Shaping an antibody against a Geobacteraceae redox-active disulfide protein

One threonine stands out at this site: it lies in a target loop, and the antibody's heavy chain meets both its backbone and its side chain. The target is a redox-active disulfide protein from Geobacteraceae, possibly a single domain of it, and the binder is an antibody Fv. Every structure here is modelled, so every effect on binding is a prediction rather than a measurement.

Target sequence: MKIEVLGTGCVDCITLYENTKKALAESGKQGEVLKVVEISSMLKYGITSLPALVIDGQLTCSGKLLSVAEIKGMI

Starting antibody: VH: QVQLQQSGPELVRPGVSVKISCKGSGYIFRRHGMHWVKQSHAESLEWIGVIFTFIGYTNYNQKFKDKATMTVDISSSTAYLELARLTSEDSAIYYCARGSSNSRGLLYWGQGTLVTVSS VL: DIVMTQTPKFLLVSAGDKVTITCKASQSISNQLTWYQQKPGQSPKLLIYYASNRHAGVPDRFTGSGYGTDFTFTISTVQAEDLAVYFCQQSDSLPFTFGGGTKVEIK

Folding the sequences together gives this model.
Amino acid sequence: MKIEVLGTGCVDCITLYENTKKALAESGKQGEVLKVVEISSMLKYGITSLPALVIDGQLTCSGKLLSVAEIKGMI
Amino acid sequence: QVQLQQSGPELVRPGVSVKISCKGSGYIFRRHGMHWVKQSHAESLEWIGVIFTFIGYTNYNQKFKDKATMTVDISSSTAYLELARLTSEDSAIYYCARGSSNSRGLLYWGQGTLVTVSS
Amino acid sequence: DIVMTQTPKFLLVSAGDKVTITCKASQSISNQLTWYQQKPGQSPKLLIYYASNRHAGVPDRFTGSGYGTDFTFTISTVQAEDLAVYFCQQSDSLPFTFGGGTKVEIK
């Protein structure tokens, strides 16, 4: 699976990225976690709230800092 | 609870400008873009644009690019819409709206600001 | 810009009737369709997101379906409080665009 964490490098965005990496590792599922910082990518997904989580091309959450447990429930 | 509180109705003459405010509360303002929508009549909703509140980046519907200016004041959690050189075609209800965390839909809406341009 | 064509423009129905509203997009928007209800004197209220998901607190009588270009919104058993204008909206790309609305009246 491919997980994209969208953000502008703020503390919330960094925290979401770390939580997402932990959630994927704890799930035992195969995949990668990418940071996305470009506004053009956010507009491509129609995203206007940050940080955002995109799983396999689908926006799952935006404007919210998810816990490891919450992310595990989404993957 | 998320609330969007807009400034009161405006009755203005043609050719002047008006500035509408929208104060967000009950959420972390800098995390969510603010959208603006025009309602000219009961069956006409038009998206004006969005401002990414944290960085001030704006995306306008091309139709409104020369009419509307969106700004924010992070310290007061307030977004603004300024409408320039008003004509009767600008008479409408203007809404601010915030997106859902779970979709791209507009979940939270202000109460609307009626702008009436007298002839 | 993606054009959203919403039909019908007007429905006069009796309480208990089934209401069906359709929206057609000028190009595929996958499942990126939202349905709103706007009661007289109120702001729009989000009912359904991603074409078929009810927002929390929205009654079961409201349903949505569709994918790509053709979308349907249904009120299975219309009630008096459902008197409103209903809008579809695509959120696949900016600018966001709305359907022309459907006014539902209860006789």

Numbering runs sequentially along each chain. The threonine is target T48, held by heavy G33, H35, V50 and F52. Nearby, heavy R30 and R31 form salt bridges with target D12, while heavy CDR-H3 and light Y50 reach the target's backbone. Each variant is compared with the parent sequence, the best design so far.

What do heavy F54Y, N102D and S103G together mean for binding? Prediction: greatly reduced binding. The original residues only graze target T8, T60 and L59, respectively. The variant adds a hydroxyl, a negative charge and backbone flexibility at once, and cannot be placed reliably on the target, so no single substitution can be blamed.

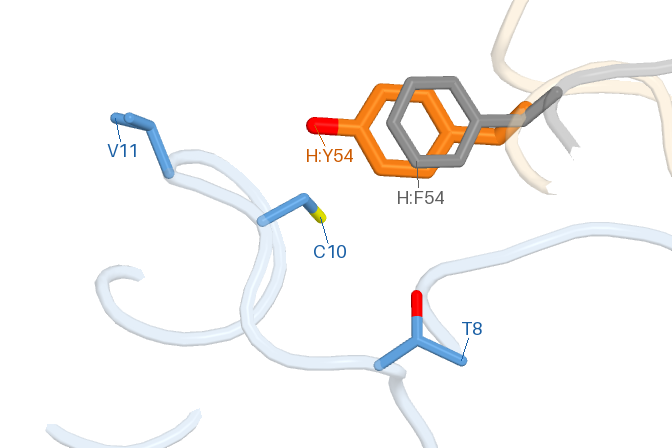
Heavy F54Y near target T8, C10 and V11, with the old side chain gray, the new one orange and target residues blue. In every panel, a dashed line is a polar contact in that particular model; the text follows the consensus of the predictions, so the two can differ.

Does heavy F54M help, hurt or make no difference? Prediction: it helps. In CDR-H2, the phenylalanine merely brushes target T8, whereas methionine rests against target C10. A flexible, sulfur-containing chain plausibly fits beside that cysteine better than a rigid ring. M54 joins the parent sequence.

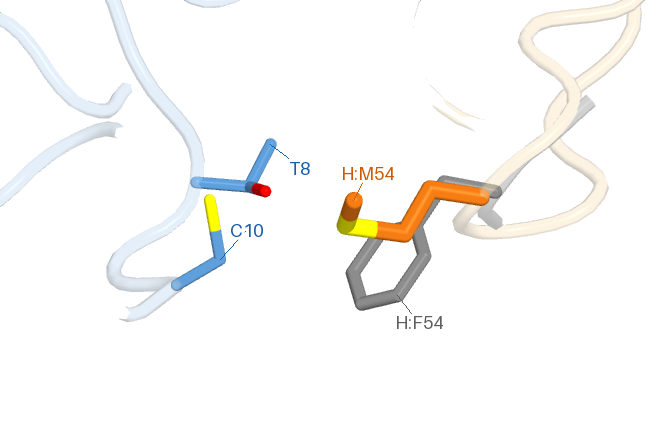
Heavy F54M with target T8 and C10.

Can heavy H32L out-bind the parent sequence? Prediction: no, it falls far short. This CDR-H1 histidine lies against target S49 and G63, hydrogen bonding to the serine and to the glycine's backbone. Leucine's side chain can make neither bond, which probably explains why the variant finds no dependable binding position.

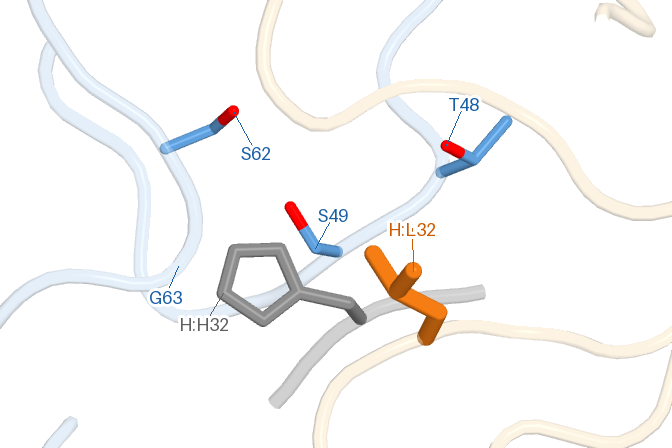
Heavy H32L with target T48, S49, S62 and G63.

Would light D92S strengthen the grip on the target? Prediction: no, binding stays roughly where it is. Aspartate and serine alike only skim target K44 from CDR-L3, so the negative charge seems to contribute little. The parent sequence keeps D92.

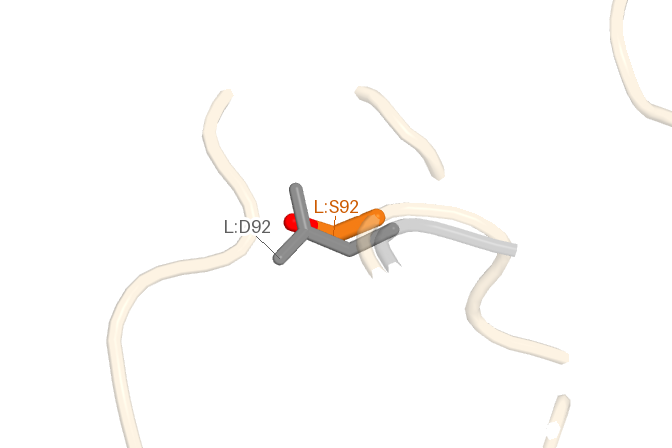
Light D92S, with no target residue close enough to be drawn.

Where does the variant with heavy F52L, S101G and R104N land relative to the parent sequence? Prediction: below it. In CDR-H2, leucine keeps target T48 but loses L43 and I47. In CDR-H3, glycine retains the backbone-to-backbone bond with target S62 but gives up serine's additional bond there and its contact with K64. Asparagine trades arginine's packing against target Y45 for an extra backbone bond, to G46. Heavy I55 also leaves target T8. The lost contacts may add up, but their shares cannot be separated.

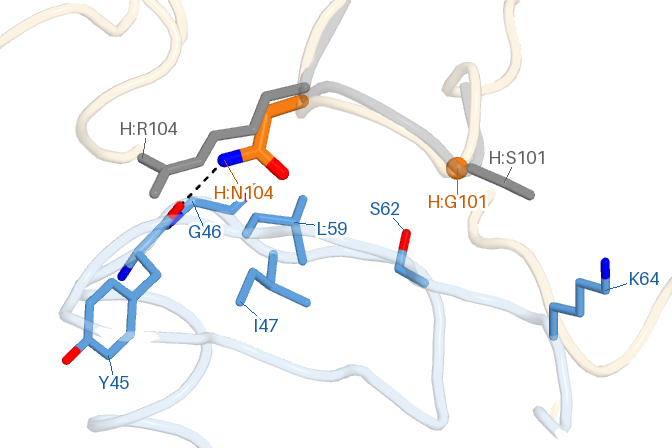
Heavy R104N and S101G with target Y45, G46, I47, L59, S62 and K64.

How does light Y50W affect binding? Prediction: reduced binding. The CDR-L2 tyrosine hydrogen bonds to the backbone of target L59, while tryptophan makes no lasting contact, and heavy Y57 loses target L43 as well. In this parent sequence, the larger ring seems to offer nothing in return for those losses.

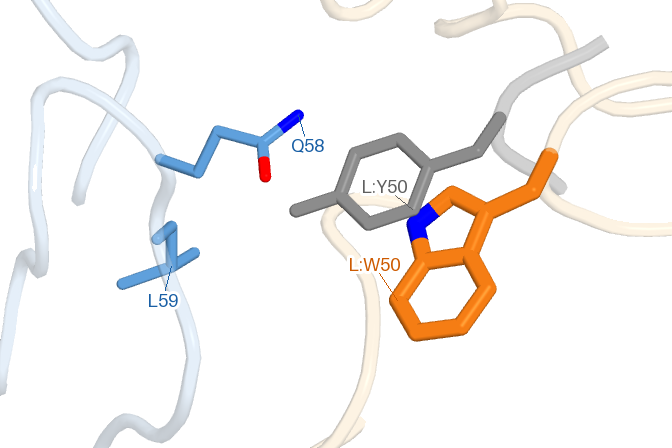
Light Y50W with target Q58 and L59.

Is heavy F52Q helpful, harmful or neutral? Prediction: it hurts badly. Phenylalanine covers target L43, I47 and T48; glutamine reaches only T48, and heavy Y57 again loses L43. A polar amide is probably a poor partner for this largely hydrophobic patch.

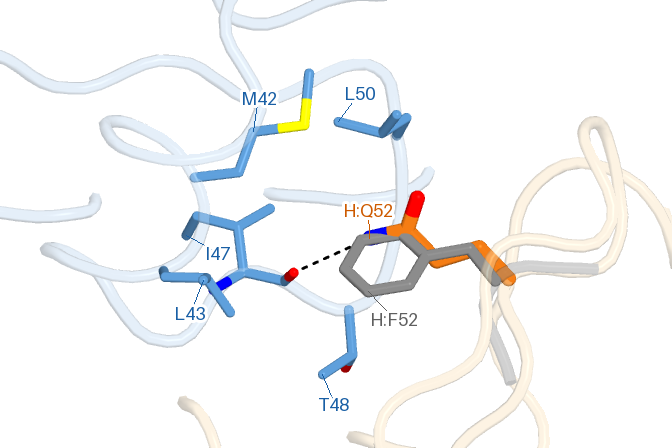
Heavy F52Q with target M42, L43, I47, T48 and L50.

Can heavy G99P bind more tightly than the parent sequence? Prediction: yes, it can. Glycine, at the start of CDR-H3, has no steady contact, and proline only grazes target T48 and S49, while heavy I55 loses target T8. Contacts do not explain the gain; proline may instead stiffen the loop in a useful shape. P99 is carried forward.

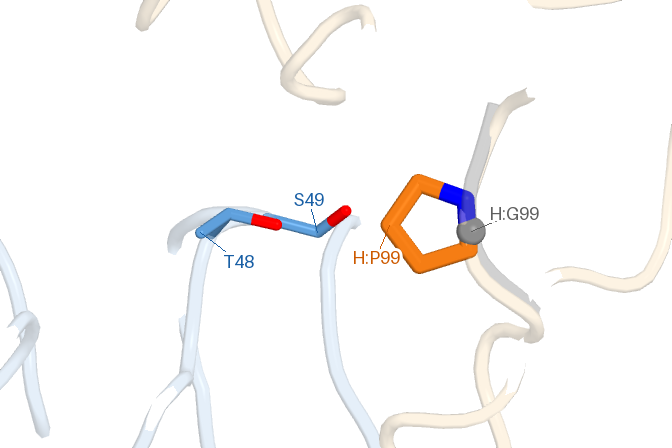
Heavy G99P with target T48 and S49.

With that proline in place, would light Y50W strengthen the grip? Prediction: no, binding stays about level. Tyrosine now lies against target Q58 as well as bonding to L59. Tryptophan loses the bond but keeps Q58, and heavy I55 takes over target I39 from heavy F52. The retained packing may be why the substitution costs less than before, and the hydrogen bond looks dispensable here. Y50 stays.

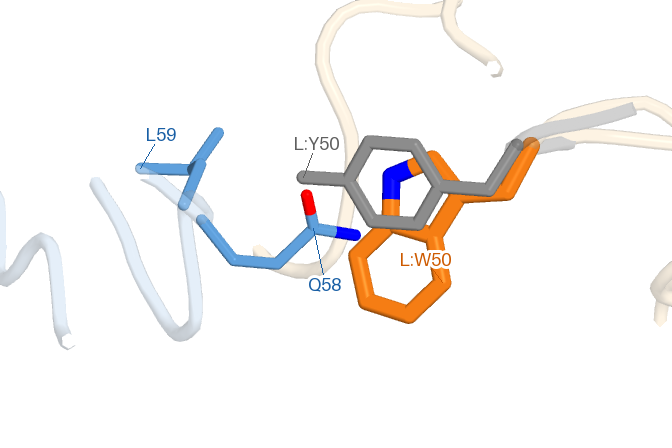
Light Y50W with target Q58 and L59.

Where does light L94V stand against the parent sequence? Prediction: on par. The CDR-L3 leucine touches target L43 and G46, and the shorter valine only L43. Heavy R104 picks up G46 and heavy I55 gains target I39, perhaps compensating. L94 stays.

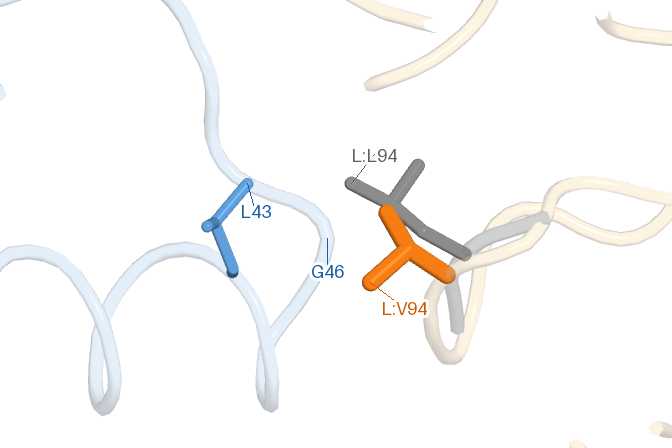
Light L94V with target L43 and G46.

What is the consequence of heavy P99N for binding? Prediction: reduced binding. Asparagine hydrogen bonds to target T48 and S49, which proline merely brushes, and heavy R104 gains target G46. However, light Y50 loses target Q58 and light L94 loses G46. Like glycine, asparagine lacks proline's backbone constraint, which suggests that loop shape matters more here than added hydrogen bonds.

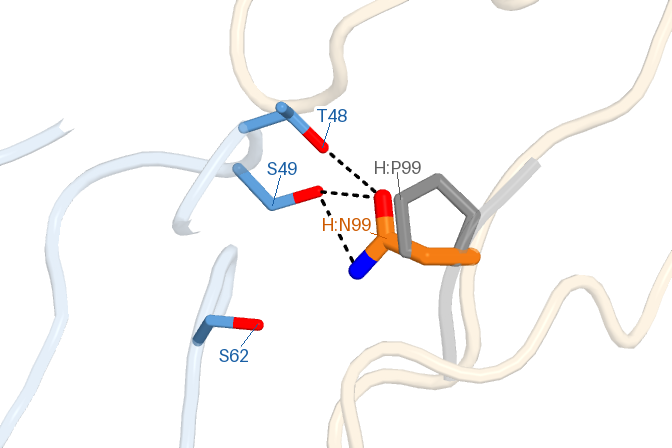
Heavy P99N with target T48, S49 and S62.

Do heavy P99Y, heavy S100T and light Y50N together help or hurt? Prediction: they hurt badly. A bulky ring replaces the proline, a branched side chain replaces a serine engaged in a backbone hydrogen bond with target S62, and a short amide replaces the ring beside target Q58 and L59. No trustworthy bound arrangement emerges. A distorted CDR-H3 is plausible, but the cause is not isolated.

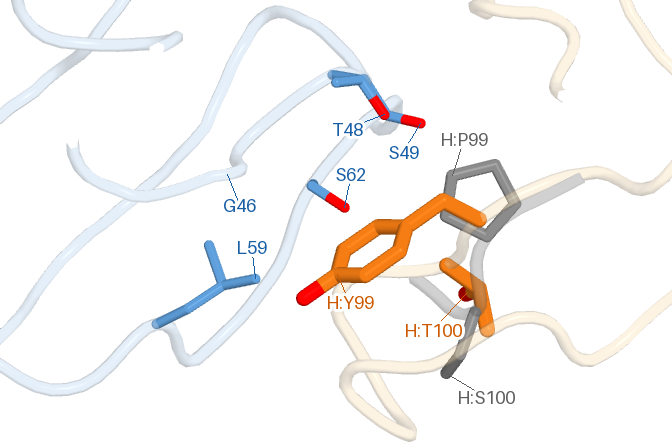
Heavy P99Y and S100T, laid onto the earlier design's pose, with target G46, T48, S49, L59 and S62.

Can heavy F52Y outdo the parent sequence in binding? Prediction: no, it ties. Tyrosine keeps phenylalanine's contacts with target I39, L43 and T48, adds L50, and hydrogen bonds to the backbone of I47. The cost of taking the hydroxyl out of water may cancel those gains. F52 stays.

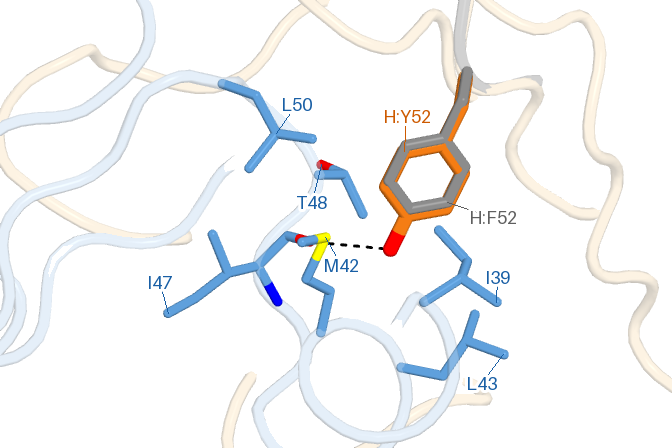
Heavy F52Y with target I39, M42, L43, I47, T48 and L50.

Would heavy F52I tighten the hold? Prediction: no, binding is about unchanged. Isoleucine keeps only target T48, and heavy N59 loses target L43. In exchange, heavy G33 gains a backbone bond with target S49, heavy M54 reaches target L50, and heavy I55 regains target T8. Glutamine, in an earlier parent sequence, also keeps only T48 yet fares far worse, so hydrophobic character and these neighboring adjustments may matter more than the ring itself. F52 stays.

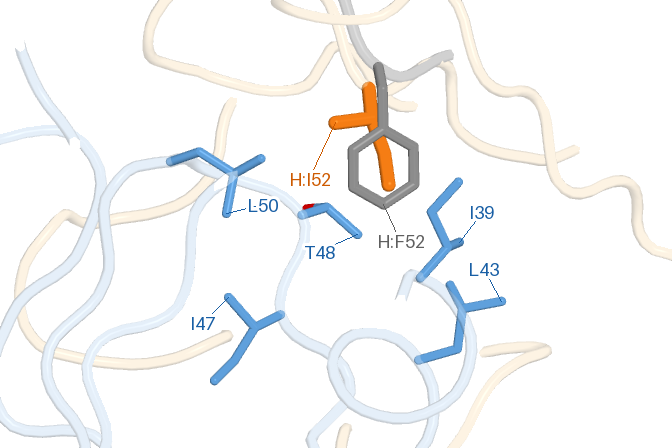
Heavy F52I with target I39, L43, I47, T48 and L50.

Where does heavy R30H land relative to the parent sequence? Prediction: level with it. The CDR-H1 salt bridge to target D12 dwindles to a glancing contact, while heavy F52 gains target M42. Heavy R31 also pairs with D12, which may make the bridge from R30 expendable. R30 stays.

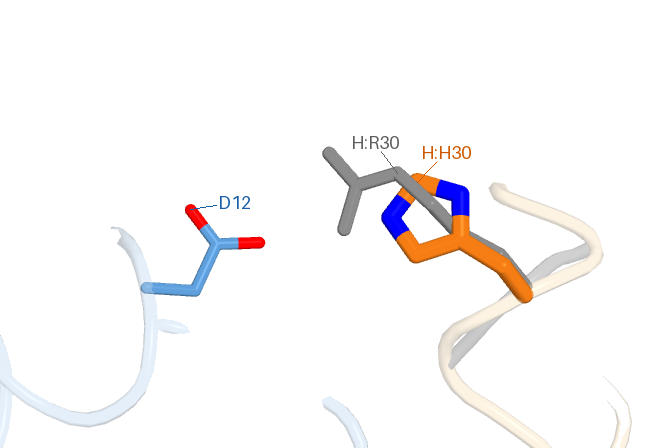
Heavy R30H with target D12.

What do heavy F52Y, heavy R104N and light D92S together do to binding? Prediction: enhanced binding. Tyrosine extends phenylalanine's contacts to target M42, I47 and L50, and bonds to the I47 backbone. Arginine bonds to the backbone of target Y45 and lies against Y45 and I47; asparagine bonds to the backbones of Y45 and G46 and rests on G46. Light S92, like aspartate, only skims target K44, Y45 and G46. F52Y and D92S each tie alone, and R104N otherwise appears only in a weaker combination, so the credit belongs to the set. All three are carried forward.

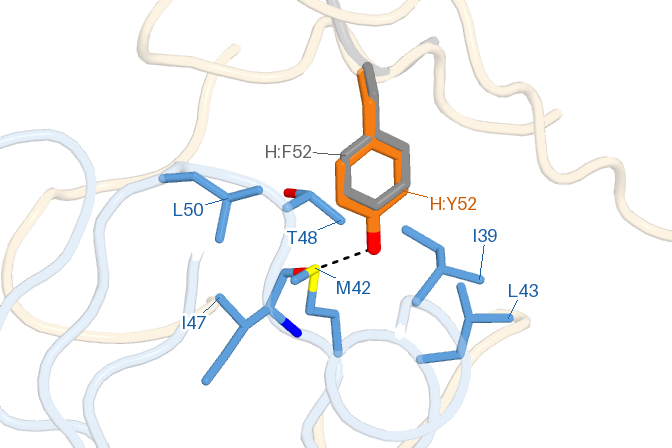
Heavy F52Y with target I39, M42, L43, I47, T48 and L50.

This variant is the best design overall. It carries heavy F52Y, F54M, G99P and R104N with light D92S, is predicted to bind far better than the start, and has a confidently modelled interface.

Final antibody: VH: QVQLQQSGPELVRPGVSVKISCKGSGYIFRRHGMHWVKQSHAESLEWIGVIYTMIGYTNYNQKFKDKATMTVDISSSTAYLELARLTSEDSAIYYCARPSSNSNGLLYWGQGTLVTVSS VL: DIVMTQTPKFLLVSAGDKVTITCKASQSISNQLTWYQQKPGQSPKLLIYYASNRHAGVPDRFTGSGYGTDFTFTISTVQAEDLAVYFCQQSSSLPFTFGGGTKVEIK

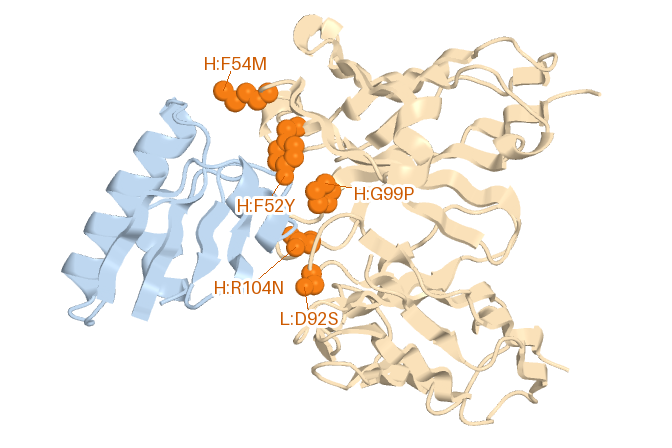
The whole final complex, with the target pale blue, the binder pale orange and side chains that differ from the start as orange spheres.

What, then, does this target want? The predictions favor a polar hold on its central loop: heavy G33 and H35 at target T48, and the hydrogen-bonding heavy H32 at target S49 and G63. Heavy R31 pairs with target D12 and the L50 backbone, while heavy S100 and S101 engage target S62. The patch around target I39, L43 and I47 suits a largely hydrophobic residue at heavy 52, with tyrosine favored in the company of heavy N104 and light S92. Methionine is preferred to phenylalanine at heavy 54, proline is favored at heavy 99, and tyrosine remains the safer choice at light 50. Heavy 30 and light 92 and 94 tolerate the substitutions tried.

The predictions argue against leucine at heavy 32, glutamine at heavy 52, and trading the proline at heavy 99 for extra hydrogen bonds.